# Designing a nanobody against a DUF2703 domain-containing protein

The target is a DUF2703 domain-containing protein from Chloroflexota.

Target sequence: MEVTMVLTELGKKYHDDIRKLLRESLAEAGLPDQPVEETMIRNDEEALPTKCLGSPTIRIDGFDVEYMEREPDERSAGVRYFNTMAGWKPIPEKGMLVRALQRAKERDQGK

Starting nanobody, numbered sequentially rather than by an antibody scheme: QVQLQESGGGLVQAGGSLRLSCAASGNISSSSGMGWYRQAPGKEREFVAAITGDGTTNYADSVKGRFTISRDNAKNTVYLQMNSLKPEDTAVYYCASQSPFYWGQGTQVTVSS

In silico complex, binder last:
């Protein structure tokens, strides 16, 4: 399993909360020691080669935790907003992350 | 570039209805969510309703059962049907796209008692 995260300078305000949430989500999914490959970018020019959707862009085995296979083509180094029960927020809900991790575990188990 | 153009705002009596429209110009992926926020004088902008690319809807508790969000992907347009309007619904209503994240200029809704 590969877990990657692209963070941006414009999203800096949320970095600590996002890192904590991802570690908590990994622990809840039974993956407390799973490495996360973190990349920091500064601007829209760097968003293209990193395929950044805004901060944070979290992918599991190459699939975005929100969009999965339906990922949009646009790239941004700005703050990313996730769909939540309370509207669009710059930090995803834990449940989104845990479901994405559990789906990836099931794929690795051949289910 | 994406541009969002709201329409349908206005003055209405309490208990009345309005339908807001938001037309998007430019390329917004059908996977991107679209939604509505509002801002009353002296308050922060608050979530009203959103619809995902696959048609799943979310509503703020204060509008559930009264407001309905829908979208027409062929027209790149999102709608907000507002029924049973209350004076508390008075605000500037903003259309928004999720990815990329953009705001419209807003349309005033005023509900008189």
């Amino acid at each position: 399993m590969e877990v990657t995260m692209v963070l941006t300078e414009l999203g800096k305000k949320y970095h600590d909360d996002i890192r904590k949430l991802l570690r908590e989500s990994l622990a809840e999914a039974g993956l407390p020691d799973q490495p996360v490959e973190e990349t920091m970018i500064r601007n829209d020019e760097e968003a293209l080669p990193t395929k950044c959707l805004g901060s944070p862009t979290i992918r599991i085995d190459g699939f975005d935790v929100e969009y999965m296979e339906r990922e949009p083509d646009e790239r941004s180094a700005g703050v990313r907003y996730f769909n939540t029960m309370a509207g669009w927020k710059p930090i995803p809900e834990k449940g989104m992350l845990v479901r994405a991790l559990q789906r990836a575990k099931e794929r690795d188990q051949g289910k | 570039q994406v541009q969002l153009q709201e329409s349908g705002g206005g003055l209405v009596q309490a208990g009345g209805s309005l339908r807001l429209s938001c037309a998007a110009s430019g390329n917004i992926s059908s996977s991107s969510g679209m939604g509505w926020y509002r801002q009353a004088p002296g308050k922060e902008r608050e979530f009203v309703a959103a619809i995902t690319g696959d048609g799943t809807t979310n509503y703020a508790d204060s509008v559930k059962g009264r407001f309905t969000i829908s979208r027409d992907n062929a027209k790149n347009t999102v709608y907000l049907q507002m029924n049973s309007l209350k004076p508390e619904d008075t605000a500037v209503y903003y259309c928004a796209s999720q990815s990329p994240f953009y705001w419209g200029q807003g349309t005033q809704v005023t509900v008189s008692s």

All structures and binding outcomes here are predicted by computation, and none has been measured.

## The CDR3 loop

Q: In the binder's CDR3, Pro100 rests against the target's Glu74. What does step 1, Pro100→Lys, do?

A: The variant ranks far lower than the starting design, and no reliable binding pose emerges. A lysine near a glutamate suggests a salt bridge, but proline also restricts the backbone, and the loop may depend on that stiffness.

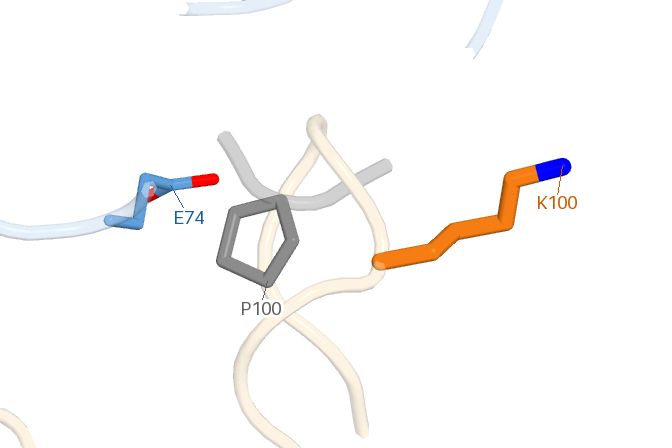
Pro100→Lys beside target Glu74, with the old side chain in gray, the new one in orange and target residues in blue. Each close-up shows one of several predicted models, with close polar atoms joined by dashes; the text goes by what most predictions agree on, which may be fewer bonds.

Q: The binder's Gln98 hydrogen-bonds to target Glu66 and the backbone of Tyr81, and lies against Trp88. How does Gln98→Asp fare in step 2?

A: It ranks far lower, with no dependable placement on the target. Aspartate is shorter, lacks the amide's hydrogen-bond donor and would bring a negative charge toward Glu66. Any of these could undo the glutamine's contacts.

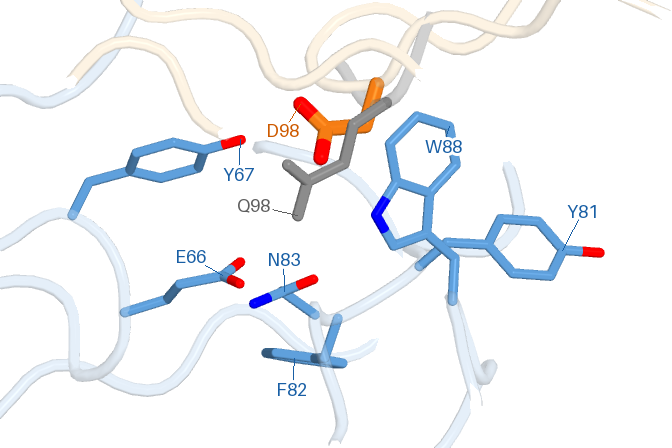
Gln98→Asp laid onto the earlier design's pose, near target Glu66, Tyr81 and Trp88.

Q: Ser99 of the binder only grazes target Tyr67 and Pro72. What follows from Ser99→Asp in step 3?

A: This mutation ranks lower and leaves the pose uncertain. A carboxylate is probably a poor match for the tyrosine and proline rings, especially with target Glu66 nearby. The starting design remains the incumbent, the best so far.

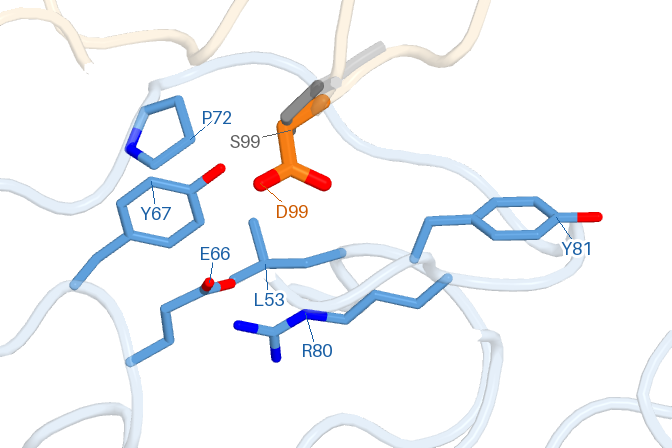
Ser99→Asp laid onto the earlier design's pose, near target Glu66, Tyr67 and Pro72.

## Position 52 in CDR2

Q: Step 4 makes Thr52→Met in the binder's CDR2, where threonine just reaches target Asn83. How does the design respond?

A: It ranks higher and becomes the incumbent. Met52 settles against target Asn83 and Trp88, while binder Asn58 trades its hydrogen bond with the backbone of target Thr84 for one with Asn83. The longer, nonpolar side chain likely covers surface that threonine leaves open.

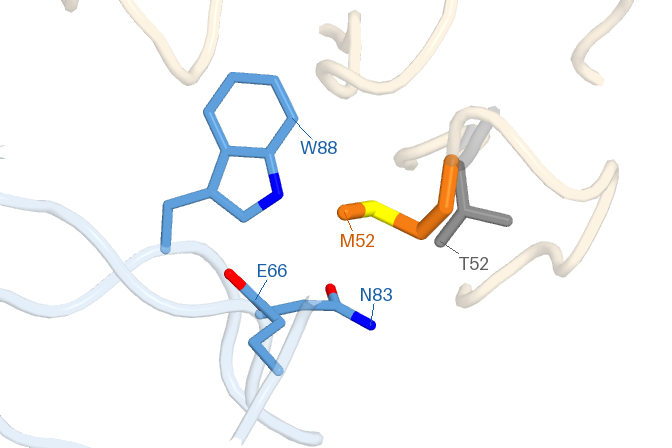
Thr52→Met near target Asn83 and Trp88.

Q: With Met52 now touching target Asn83 and Trp88, what happens in step 5, Met52→Ile?

A: The ranking is about level, so methionine stays. Isoleucine keeps the contact with Asn83 and gives up the one with Trp88. This suggests that nonpolar packing against Asn83 is the useful part, and that more than one shape can supply it.

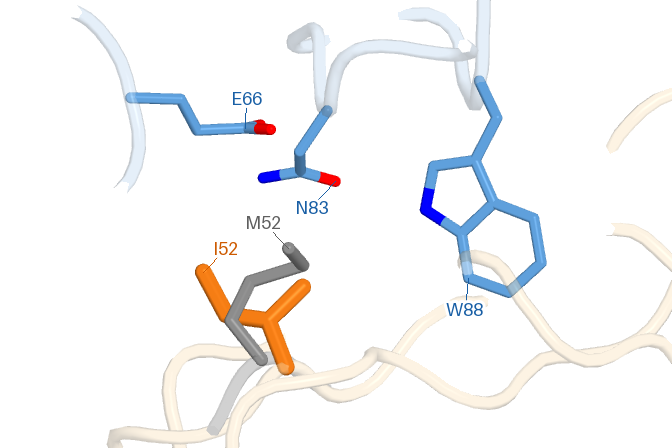
Met52→Ile near target Asn83 and Trp88.

## Around target Trp88 and Tyr67

Q: The binder's Phe101, in CDR3, lies against the rings of target Tyr81 and Trp88. What is the effect of Phe101→Trp in step 6?

A: The design ranks far lower than the incumbent and has no trustworthy pose. Tryptophan is still aromatic, but its double ring may be too large for a space that fits phenylalanine closely.

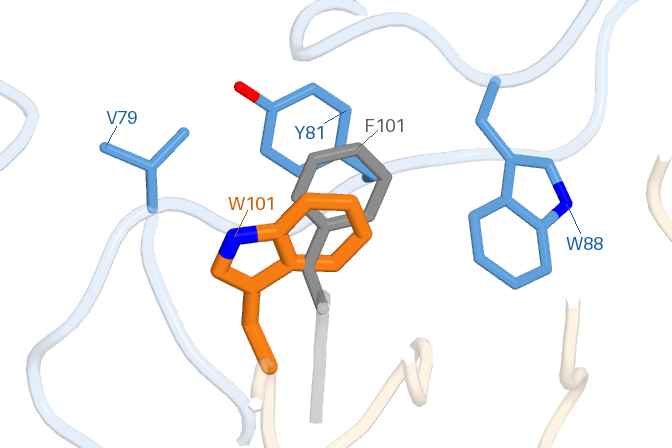
Phe101→Trp beside target Tyr81 and Trp88.

Q: Gly33, in the binder's CDR1, makes only faint contact with target Trp88. Where does Gly33→Ser land in step 7?

A: It lands far lower in the ranking, and the complex cannot be modelled with confidence. Glycine may leave room that Trp88 needs, or allow a backbone shape that other residues resist. A faint contact need not mean there is space to fill.

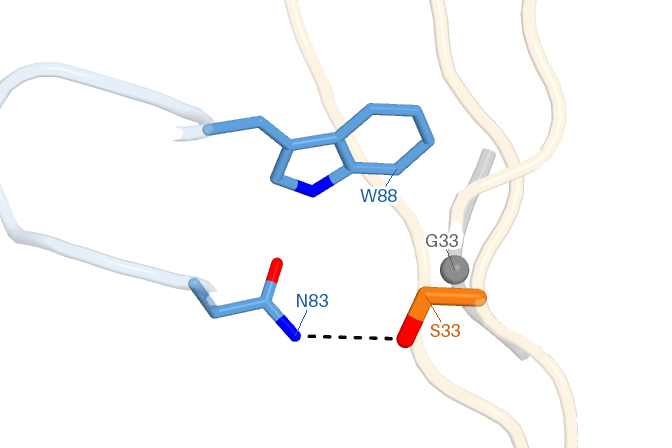
Gly33→Ser near target Asn83 and Trp88.

Q: Step 8 changes the same glycine at the edge of target Trp88, this time by Gly33→Arg. What results?

A: Again the variant ranks far lower, without a credible pose. In principle arginine can stack on tryptophan or pair with a glutamate such as target Glu66, but it probably cannot be accommodated here.

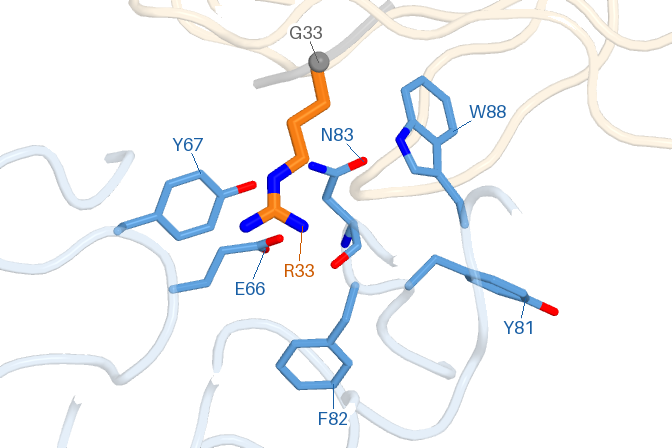
Gly33→Arg laid onto the earlier design's pose, near target Glu66, Asn83 and Trp88.

Q: Next door, binder Ser32 brushes target Tyr67. How does Ser32→Phe compare in step 9?

A: It ranks about the same, and the incumbent stands. Phe32 meets target Tyr67, Pro72 and Glu74, and binder Ser29 gains packing and a hydrogen bond with Glu74. However, binder Ser31 loses its hydrogen bond to the backbone of target Arg70, and Gln98 loses its bond to Glu66. The gains and losses appear to cancel.

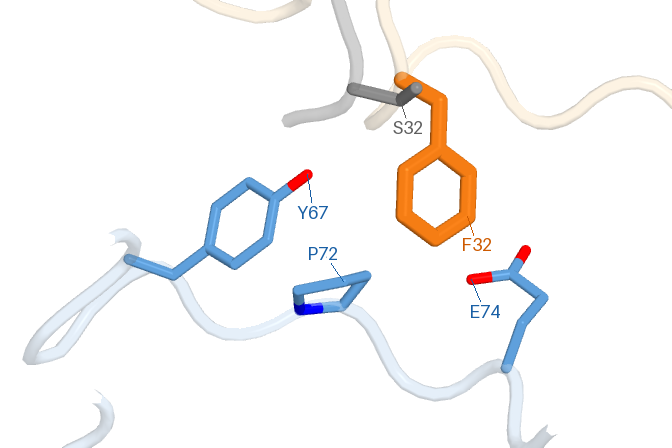
Ser32→Phe near target Tyr67, Pro72 and Glu74.

Q: Step 10 is Gln98→Val, replacing the binder residue that links target Glu66, Tyr81 and Trp88. What is the outcome?

A: Valine ranks far lower, and no convincing pose is found. It is uncharged, so the charge of aspartate cannot be the whole story at this position. Both replacements lack glutamine's reach and its amide, which are the likely requirements.

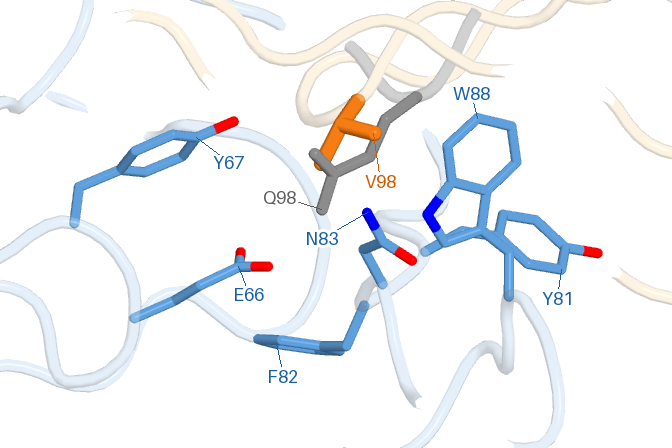
Gln98→Val near target Glu66, Tyr81 and Trp88.

Q: In step 11, Gly33→Ala adds a methyl group where the binder skims target Trp88. How does it rank?

A: It ranks far lower, with the binder's placement unresolved. Small nonpolar, small polar and long charged side chains now share this outcome, so the position seems to need glycine itself. The contacts cannot tell crowding apart from backbone strain.

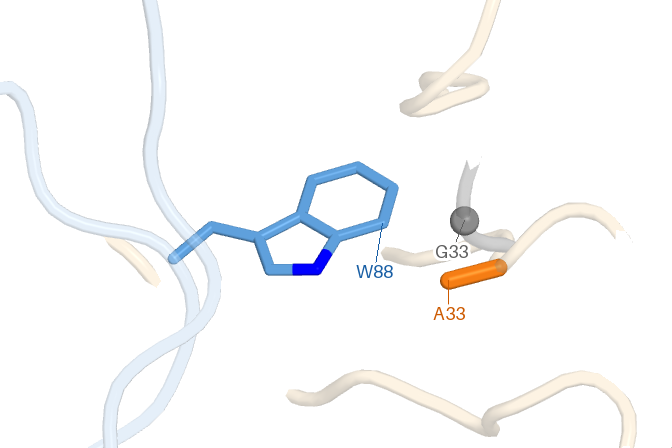
Gly33→Ala beside target Trp88.

## CDR2 and CDR1 side chains

Q: The incumbent's Met52 leans on target Asn83 and Trp88. What does Met52→Asn bring in step 12?

A: The variant ranks lower. Asn52 still touches Asn83 and adds a hydrogen bond to it, but no longer reaches Trp88. Elsewhere, binder Tyr37 gains packing with target Trp88, as does Ser99 with Tyr67. Since isoleucine also gives up Trp88 at no clear cost, the likelier cause is the loss of nonpolar bulk. A new hydrogen bond can be worth little when both partners must shed water to form it.

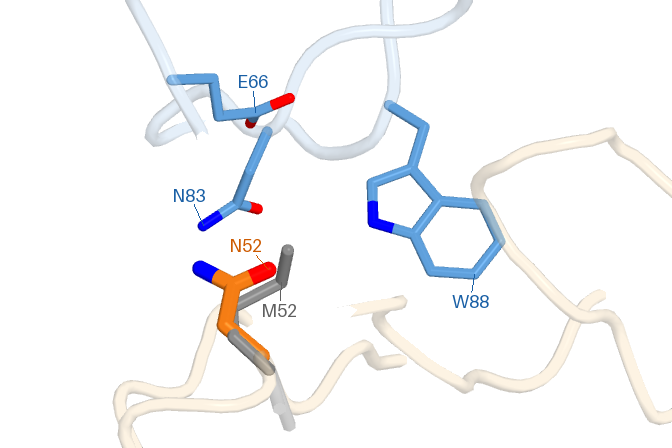
Met52→Asn near target Asn83 and Trp88.

Q: Binder Ser29, in CDR1, sits against target Pro72. What comes of Ser29→Thr in step 13?

A: The ranking hardly moves, and serine is kept. Threonine makes only a glancing contact with Pro72, which suggests that this contact contributes little.

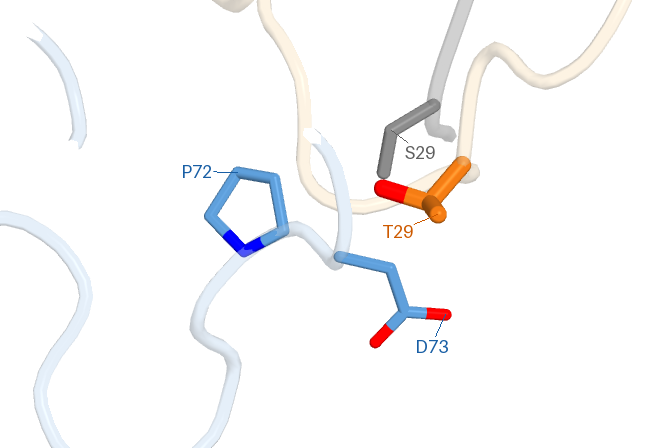
Ser29→Thr near target Pro72 and Asp73.

Q: Asp54, in the binder's CDR2, has no lasting contact with the target. How does step 14, Asp54→Glu, turn out?

A: It ranks on a par with the incumbent and is not carried forward. The longer side chain reaches target Arg70, while binder Met52 loses its contact with Trp88. The charges are complementary, but the new contact is packing without a hydrogen bond and seems to add little.

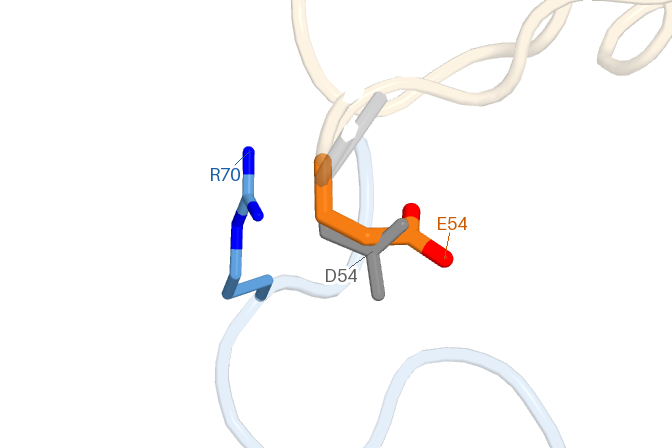
Asp54→Glu beside target Arg70.

Q: Step 15 makes Met34→Glu at a binder CDR1 residue that touches target Trp88 only lightly. What happens?

A: The design ranks far lower and yields no reliable pose. So light a contact does not explain the drop. This methionine usually points into a nanobody's core, so a buried charge may disturb the fold that supports CDR1.

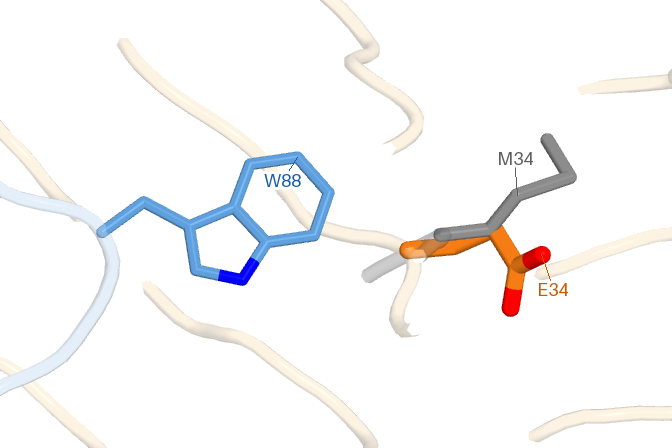
Met34→Glu near target Trp88.

## The target's Tyr81, Tyr67 and Pro72

Q: Binder Phe101 nestles against target Tyr81 and Trp88. How does Phe101→Ile do in step 16?

A: Isoleucine ranks lower and leaves the pose in doubt, though the fall is smaller than with tryptophan. It keeps the nonpolar character, but its branched shape probably cannot match a flat ring against these aromatic neighbours.

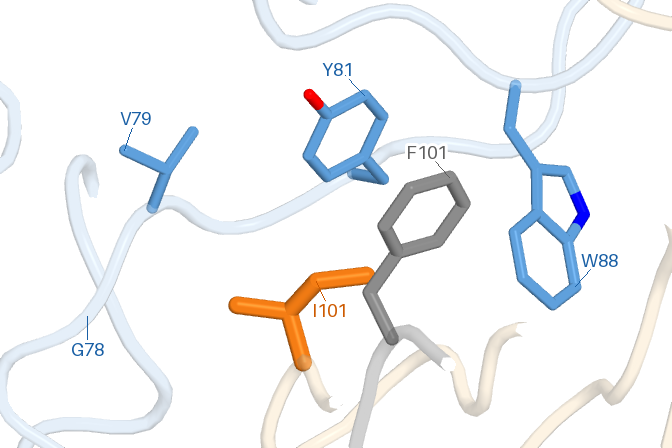
Phe101→Ile beside target Tyr81 and Trp88.

Q: At that same contact with target Tyr81 and Trp88, step 17 makes Phe101→Thr. Where does this leave the design?

A: It ranks far lower, with no well-defined complex. Threonine is smaller and more polar than isoleucine. Together, the replacements suggest a site that needs a nonpolar group of phenylalanine's size and shape.

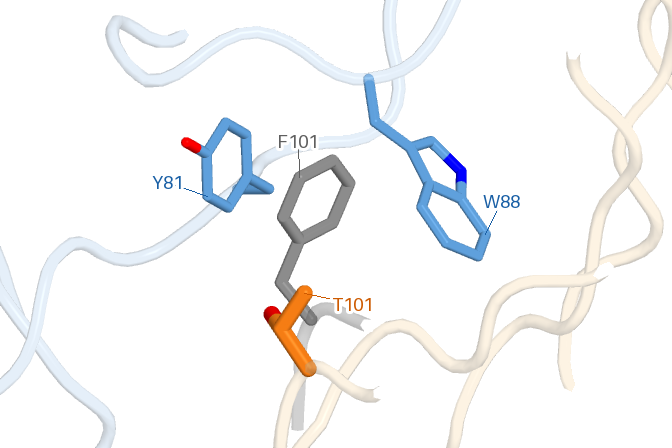
Phe101→Thr beside target Tyr81 and Trp88.

Q: Binder Ser32 is still in slight contact with target Tyr67. What does Ser32→Asn do in step 18?

A: This variant ranks lower. Asn32 only skims target Tyr67, Pro72 and Glu74. Binder Asn58 regains its hydrogen bond to the backbone of target Thr84, and Met52 loses touch with Trp88. The amide may displace water without packing as phenylalanine does, although the contacts offer no clear explanation.

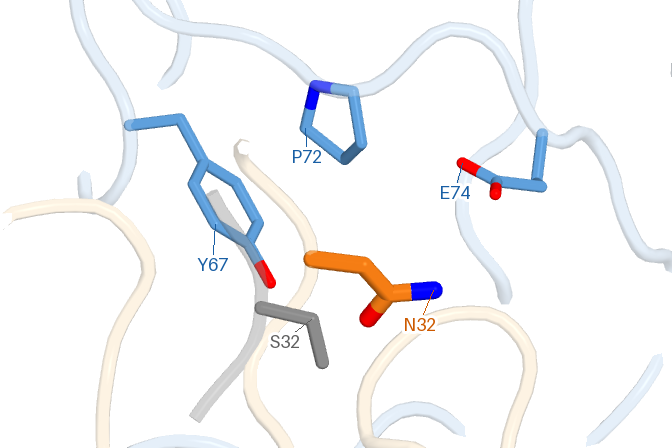
Ser32→Asn near target Tyr67, Pro72 and Glu74.

Q: In the incumbent, CDR3's Ser99 makes only a passing contact with target Tyr67. What is the result of Ser99→Tyr in step 19?

A: It ranks far higher and becomes the incumbent. Tyr99 fits against target Leu53, Pro72 and Glu74 and hydrogen-bonds to the Glu74 backbone. As in step 18, binder Asn58 regains its bond to the Thr84 backbone and Met52 leaves Trp88, so those shifts are unlikely to explain the gain. More probably, the ring fills a partly nonpolar space that serine leaves empty and that aspartate suits poorly.

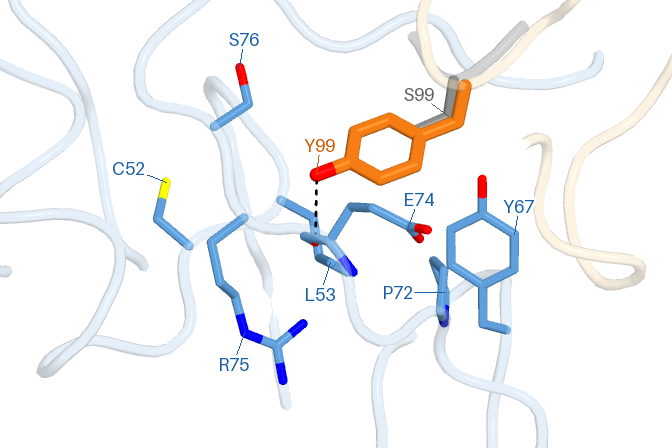
Ser99→Tyr among target Leu53, Tyr67, Pro72 and Glu74.

## The resulting design

The best design carries Thr52→Met and Ser99→Tyr. It ranks far higher than the starting nanobody, and its interface is predicted with moderate confidence.

Final sequence: QVQLQESGGGLVQAGGSLRLSCAASGNISSSSGMGWYRQAPGKEREFVAAIMGDGTTNYADSVKGRFTISRDNAKNTVYLQMNSLKPEDTAVYYCASQYPFYWGQGTQVTVSS

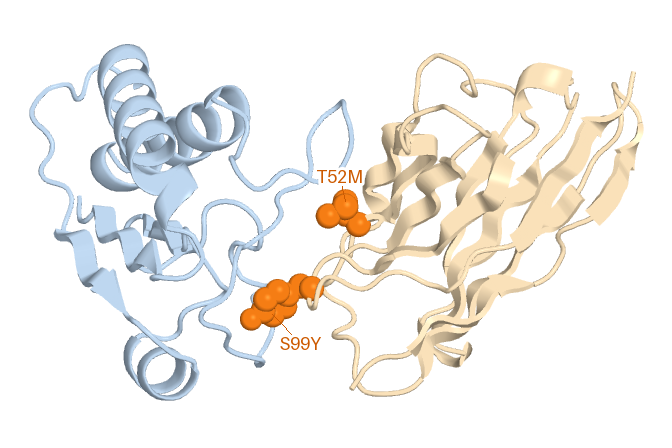
The final complex, with the target in pale blue, the binder in pale orange and the side chains that differ from the start as orange spheres.

## What this target wants from a binder

The modelled site is made of target loops, with Trp88 as its hub. The binder's Ala50, Ala96, Gln98 and Phe101 surround that side chain, and Tyr37 hydrogen-bonds to its backbone. Further out, binder Phe47 covers target Ala86 and Gly87, Asn58 bonds to the Thr84 backbone, and Ser31 meets Tyr67 and Arg70. Of these binder residues, only Gln98 and Phe101 are tested by mutation.

The predictions favor glutamine at binder position 98, to bond with target Glu66 and the Tyr81 backbone, and phenylalanine at 101, against Tyr81 and Trp88. They favor tyrosine at 99, reaching Leu53, Pro72 and Glu74, and a nonpolar methionine or isoleucine at 52, against Asn83. They also favor keeping the binder's Gly33, Met34 and Pro100, probably for the shape these give its loops.

The predictions count against a side chain at binder position 33, an acid at 34, 98 or 99, and lysine at 100. They likewise disfavor shortening Gln98, enlarging or shrinking Phe101, and placing asparagine at 32 or 52. The extra contacts made by Phe32 and Glu54 bring no clear predicted gain, so a new contact is best judged by its chemistry and by what it displaces.